# Designing a minibinder for a Nocardia DinB family protein

The binder covers a patch of strands, loops and helices on a DinB family protein from Nocardia, where charged side chains mingle with leucines and aromatic rings. Every structure and outcome here is computed, not measured.

Target: MTDLDVSGGSSAAGWRELGDAELVDVADKLRSLVWSWRMDNLMRLLVVFGWQDPIFKSPDWVRFDSGLGPGTCDVMGRDGEAERIEVAVTTLAADDAAGRAGVHDAFARMTTALTATLGEPSARIADVIPEIRWSGEETTLLLTDLLLMVRLRLVTNTWLAEYDEANGVQGQSTI

Starting binder: MSEEEIEELIEELKELKEYFKEKGLPIFAKIVEYALSKLEDIHSKGNKKGLEFFDAELDQYQVIIESYLEENK

Backbone model:
Amino acid sequence: MTDLDVSGGSSAAGWRELGDAELVDVADKLRSLVWSWRMDNLMRLLVVFGWQDPIFKSPDWVRFDSGLGPGTCDVMGRDGEAERIEVAVTTLAADDAAGRAGVHDAFARMTTALTATLGEPSARIADVIPEIRWSGEETTLLLTDLLLMVRLRLVTNTWLAEYDEANGVQGQSTI
Amino acid sequence: MSEEEIEELIEELKELKEYFKEKGLPIFAKIVEYALSKLEDIHSKGNKKGLEFFDAELDQYQVIIESYLEENK
């Protein structure tokens, strides 16, 4: 049996994380993705990632099972244009010190693994929700510590610039 | 979104934060506090663009909260 319950509590979600090889594979697929970025053309993603049919679908938000359980992948957009692909790279941790430490440690290990493959991050956001960024030409890959889980996200640079301006991103060395 | 709807959401997030604190779930409470703090800043500045992006970010927090509720039903 794989280690589905790293945090040890059955009263919280059993906790799993992608190993380094799996993480790098997802990151590489996201980074190299050539796709229409249209919400009505998600078939390419199913083929590239091996995801099952959607478990939830609306014009601006479609959810898949990425292999870590239902609702572990989200494609989000606006007016028919996709803007974000978000993949859980851990499951939900227990709400305790051990669970938080596990997520914190996973985030650090994943940052190291991705840095070894992708090169030095373009930005590090030191906030309540920590985040590491690797900028590309049209998209940016984000690793986000959501406190009780870690997500790997591919976002369009247009969306990210608007998001940062709207939310006043600061307190980091810029690229 | 109307002023009234934003104020109602602020109150709902305050209640949710207190719920998680009373249940002894401090990290969930911290997540809600972070979302609440952002919404309050957006609201106080009349930042309509920020509100648009807050809805998308709120969905992420909703995923985490719903996962908890399903597993502790």

Each design mutates the baseline, the best binder so far. Mutations are always in the binder, and three-letter names denote target residues unless marked otherwise.

## The target's strands and loops

Problem: What does glutamine 60 to arginine, in helix 3, do?

Solution: It is predicted to be harmless. A hydrogen bond to Glu86 becomes a salt bridge, but repulsion from Arg84 and Arg153 may cancel the benefit.

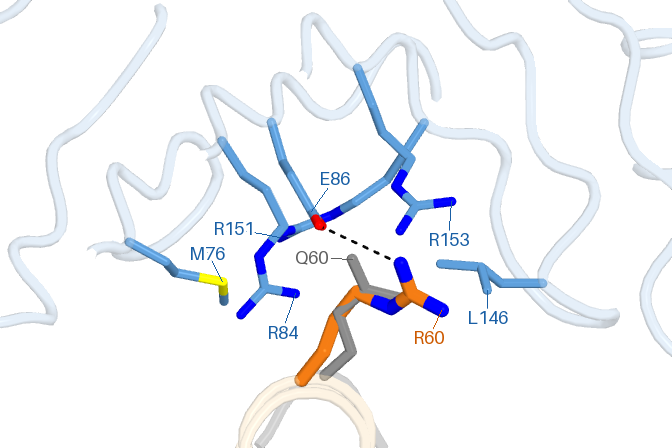
Glutamine 60 to arginine near Arg84, Glu86 and Arg153, with the old side chain gray, the new orange and target residues blue. Throughout, dashed lines are the polar contacts of just the one model drawn; some don't hold up in repeat predictions, and the text doesn't count them.

Problem: How about isoleucine 27 to tyrosine, in helix 2, with lysine 49 to valine, in helix 3?

Solution: Predicted binding is unchanged. Tyrosine keeps the backbone hydrogen bond to Asp95 and trades Leu147 for Asp96, while valine only grazes Ala166.

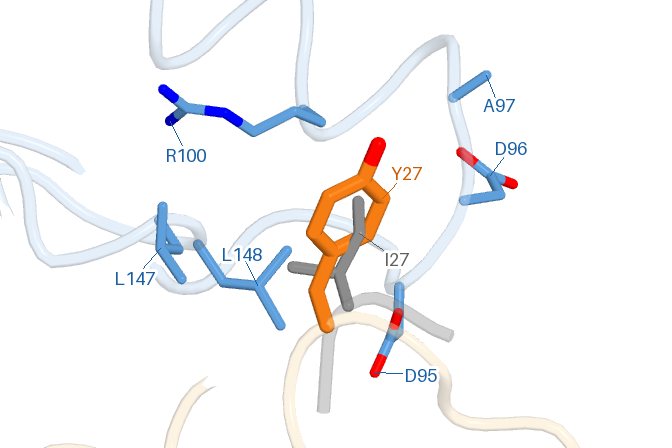
Isoleucine 27 to tyrosine beside Asp95, Asp96, Arg100 and Leu148.

Problem: What if glutamine 60 to arginine joins glutamate 71 to asparagine and asparagine 72 to proline?

Solution: The design ties in silico. Arginine now rests on Leu146, still near the positive Arg153. Positions 71 and 72 make no lasting contact before or after.

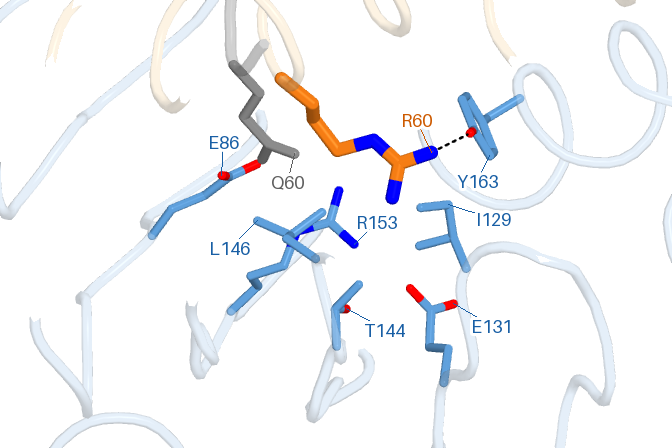
Glutamine 60 to arginine near Glu86, Leu146 and Arg153.

## The target's C-terminal helix and its surroundings

Problem: What follows from tyrosine 34 to histidine, in helix 2, with phenylalanine 53 to tyrosine, in helix 3?

Solution: The pair outperforms in silico and becomes the baseline. Histidine stays on Val128 and Ile129 but loses a hydrogen bond to Asp127. The new tyrosine keeps its predecessor's packing on Trp159, Glu162 and Tyr163, reaches Ala166 and hydrogen-bonds to Arg78. Its hydroxyl plausibly suits this partly polar site, though neither mutation is tested alone.

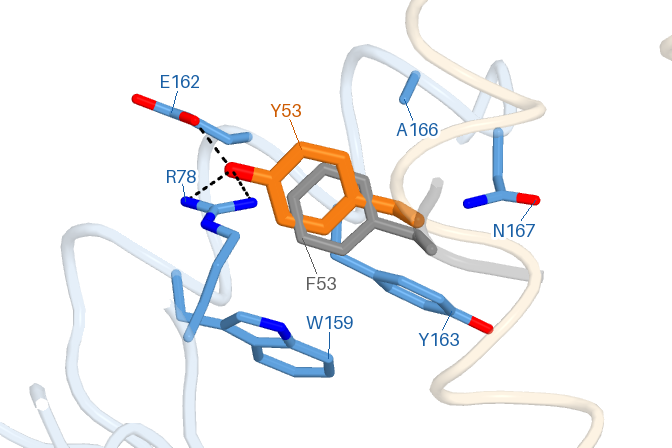
Phenylalanine 53 to tyrosine among Arg78, Trp159, Glu162 and Tyr163.

Problem: How do lysine 38 to leucine, alanine 56 to lysine and tyrosine 68 to leucine fare?

Solution: They are expected to reduce affinity sharply. Leucine 38 cannot keep the hydrogen bond to Tyr163. Position 56 leaves Trp159 and forms a salt bridge with Glu83, but brings positive charge near Arg78. Either change could outweigh leucine 68's closer packing on Leu92.

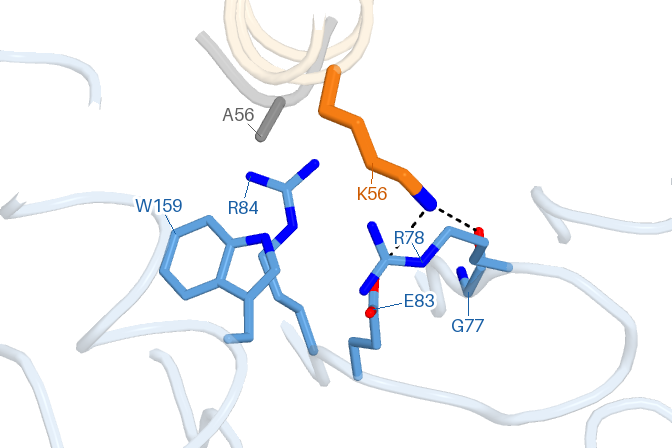
Alanine 56 to lysine near Arg78, Glu83 and Trp159.

## The Asp95 loop and the middle of helix 3

Problem: What happens with isoleucine 27 to glutamate?

Solution: This is predicted to be harmful. The backbone bond to Asp95 survives, but the new carboxylate probably repels that aspartate and suits Leu148 poorly.

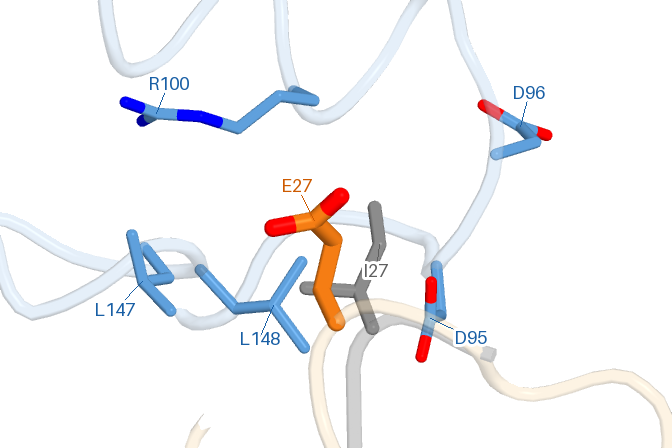
Isoleucine 27 to glutamate beside Asp95, Arg100 and Leu148.

Problem: And lysine 30 to arginine, a turn further along helix 2?

Solution: No change in affinity is expected. Arginine leaves Leu147 and approaches the like-charged Arg100, while the binder's Glu66 gains a possibly compensating salt bridge to Lys57.

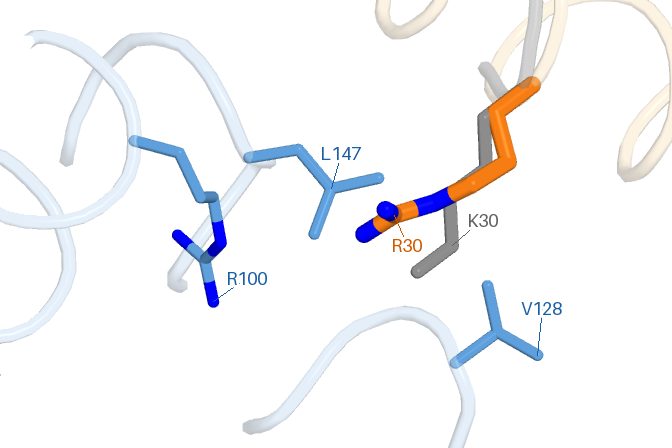
Lysine 30 to arginine near Arg100 and Leu147.

Problem: What comes of leucine 25 to valine, in a loop, with alanine 56 to glutamine and glutamate 57 to alanine?

Solution: The design underperforms in silico. Valine still touches Asp95. Glutamine exchanges packing on Trp159 for hydrogen bonds to Gly77, Glu83 and Arg84, while alanine 57 gives up the bond to Tyr163. The binder's Tyr53 also slips off Tyr163, suggesting a looser hold on that helix.

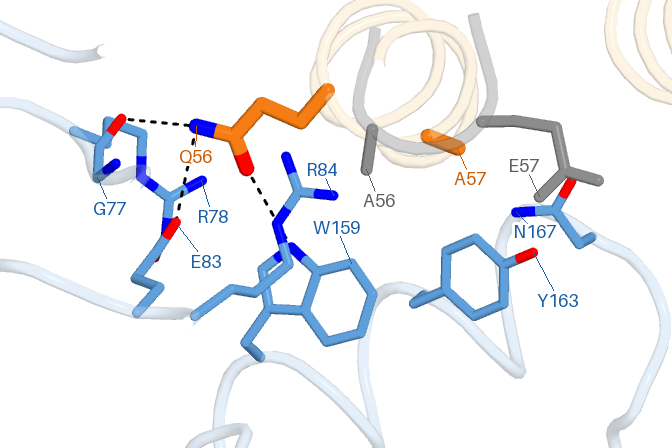
Alanine 56 to glutamine and glutamate 57 to alanine near Glu83, Arg84, Trp159 and Tyr163.

## Helix ends and interface edges

Problem: What does glutamate 71 to tryptophan do at the end of helix 3?

Solution: The prediction is neutral. Glutamate lay against Leu92, whereas the large ring merely brushes the target's Leu68 and Pro70, probably burying little surface.

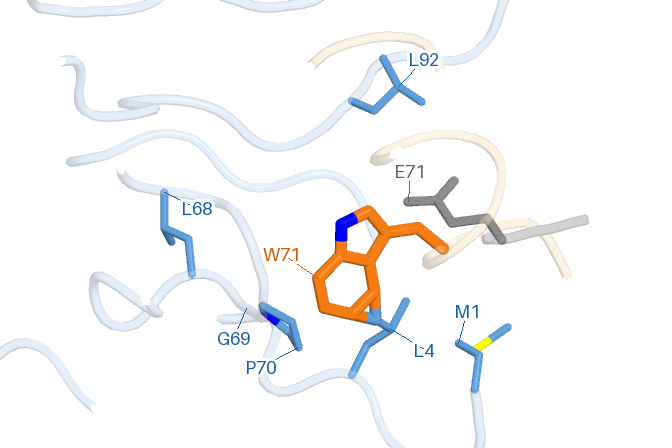
Glutamate 71 to tryptophan near the target's Leu68, Pro70 and Leu92.

Problem: How does isoleucine 42 to valine, in helix 2, compare?

Solution: It is predicted to be harmless. Isoleucine only skims Asn167, so the shorter valine seems to lose little by withdrawing.

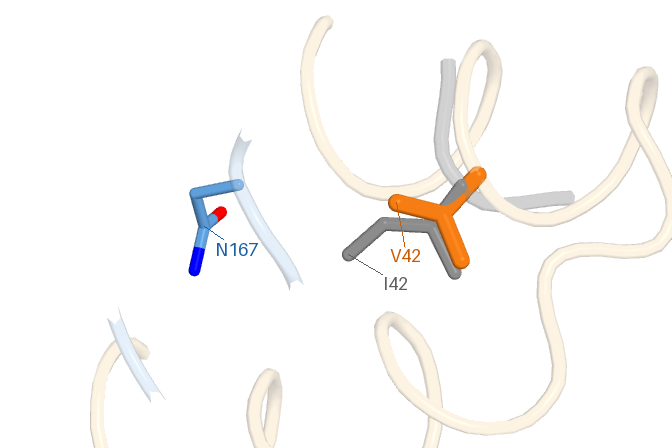
Isoleucine 42 to valine near Asn167.

Problem: What about reverting histidine 34 to tyrosine, along with glutamine 60 to leucine?

Solution: The design matches the baseline in silico. Tyrosine regains the Asp127 hydrogen bond, while leucine keeps Leu146 but drops a bond to Arg153. Unless these effects cancel, tyrosine 53 is the likelier source of the earlier gain.

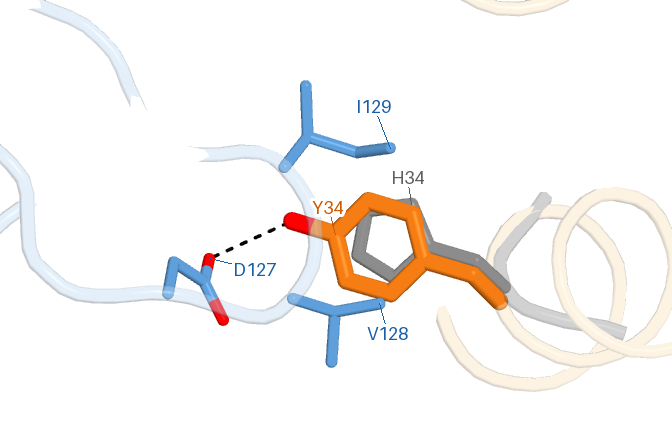
Histidine 34 to tyrosine beside Asp127, Val128 and Ile129.

Problem: What results from isoleucine 42 to threonine, alanine 56 to valine and tyrosine 68 to aspartate?

Solution: Expected affinity falls. Threonine loses touch with Asn167, and position 68 still just brushes Leu92. Valine leaves Trp159, and the binder's Asp59 loses its salt bridge to Arg84. All three larger residues at 56 appear in weaker predictions, hinting that small is best, though none is tested alone.

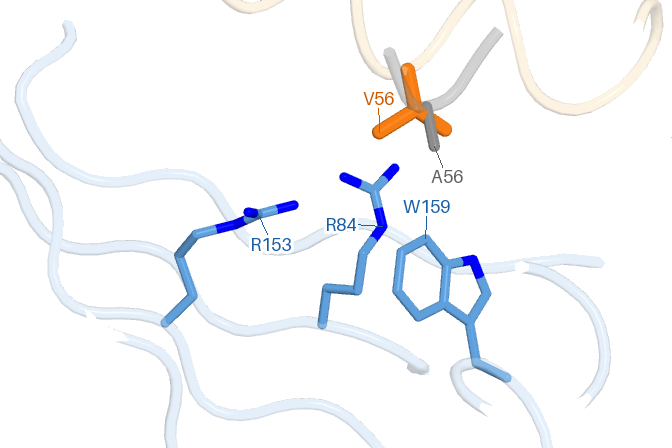
Alanine 56 to valine near Arg84, Arg153 and Trp159.

Problem: How does isoleucine 42 to histidine fare?

Solution: It is predicted to be helpful and is carried forward. Histidine turns a glancing contact into a hydrogen bond with Asn167, apparently combining reach that valine and threonine lack with polarity that isoleucine lacks. The binder's Lys38 also bonds to Asn167, and its Asp55 pairs with Arg78.

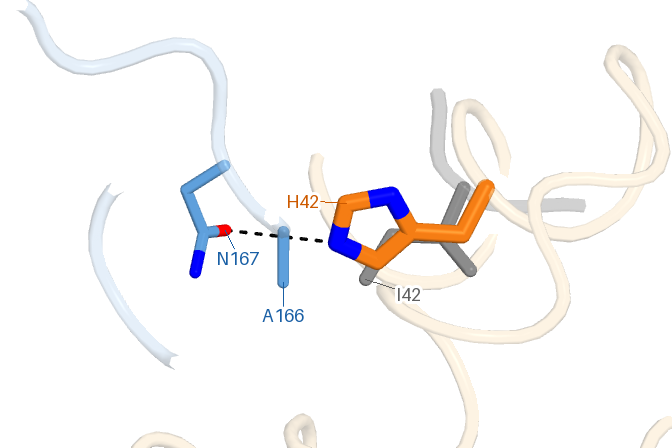
Isoleucine 42 to histidine beside Ala166 and Asn167.

## Across the binding face

Problem: What do phenylalanine 28 to leucine, lysine 49 to leucine and aspartate 59 to histidine do together?

Solution: They are expected to enhance affinity, and all enter the baseline. Leucine 28 keeps the Asp95 backbone bond and Leu148 packing but leaves Leu92. Leucine 49 packs on Glu165 and Ala166, giving up salt bridges to Glu162 and Glu165. Histidine stays on Trp61 and Met76, with a hydrogen bond replacing the Arg84 salt bridge. These contacts do not clearly explain the gain or single out one mutation.

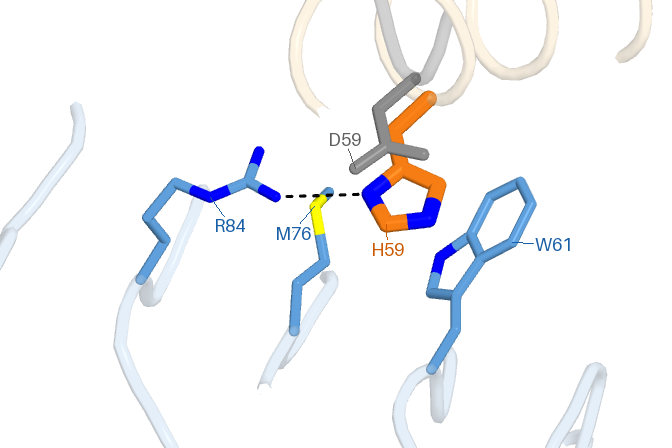
Aspartate 59 to histidine among Trp61, Met76 and Arg84.

Problem: What about isoleucine 27 to leucine, glutamate 52 to glutamine and glutamate 57 to lysine?

Solution: This design underperforms badly in silico. Leucine loses Asp96, and position 52 loses its backbone bond to Arg78. Lysine 57 still hydrogen-bonds to Tyr163 but no longer packs on it, while the binder's Lys38 releases both Tyr163 and Asn167. Removing two negative charges and adding a positive one may unsettle this network.

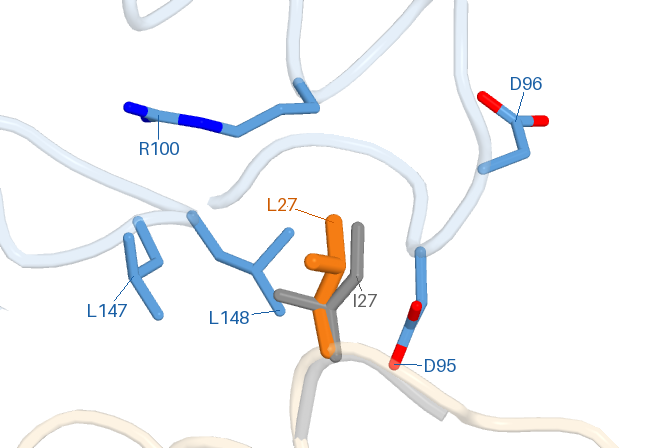
Isoleucine 27 to leucine beside Asp95, Asp96, Arg100 and Leu148.

Problem: What does leucine 25 to lysine do?

Solution: It is predicted to be harmful. Lysine still touches Asp95 but forms no salt bridge. Further away, the binder's His59 and Glu66 lose their bonds to Arg84 and Lys57; the local contacts do not explain why.

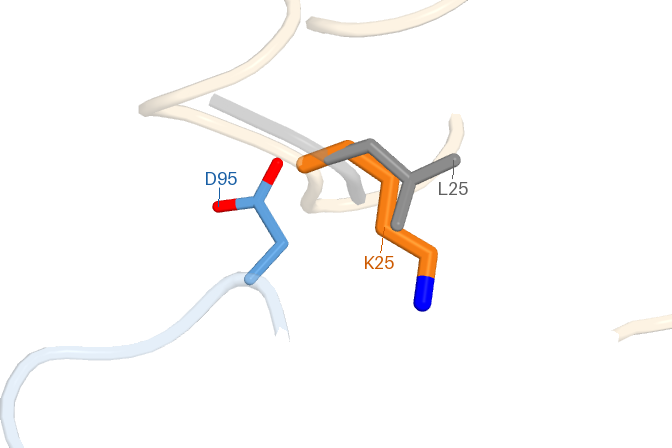
Leucine 25 to lysine beside Asp95.

## The whole interface

The best design carries six mutations, giving the binder Leu28, His34, His42, Leu49, Tyr53 and His59. It far outperforms the start in silico, with a confidently predicted interface.

Final binder: MSEEEIEELIEELKELKEYFKEKGLPILAKIVEHALSKLEDHHSKGNKLGLEYFDAELHQYQVIIESYLEENK

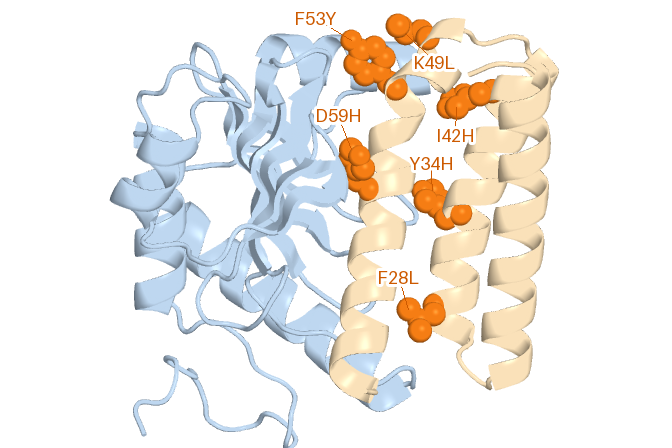
The final complex, with the target pale blue, the binder pale orange and side chains that differ from the start as orange spheres.

At the target's Asp95 loop, the predictions favor backbone hydrogen bonds from binder positions 27 and 28, with hydrophobic side chains at 25, 27, 28 and 31 packing around Asp95, Leu147 and Leu148. Along the target's C-terminal helix, they favor tyrosine at 53, between Trp159 and Arg78, and hydrogen-bonding partners for Tyr163 and Asn167: lysine at 38, histidine at 42 and glutamate at 57. The best model also has leucine at 49 on Ala166 and histidine at 59 on Trp61 and Met76. Positions 30, 34, 60 and 71 tolerate the alternatives tried.

The predictions argue against glutamate at 27 and lysine at 25. More tentatively, since the evidence comes from combined mutations, they discourage enlarging alanine 56 or replacing the binder's Lys38, Glu52 and Glu57.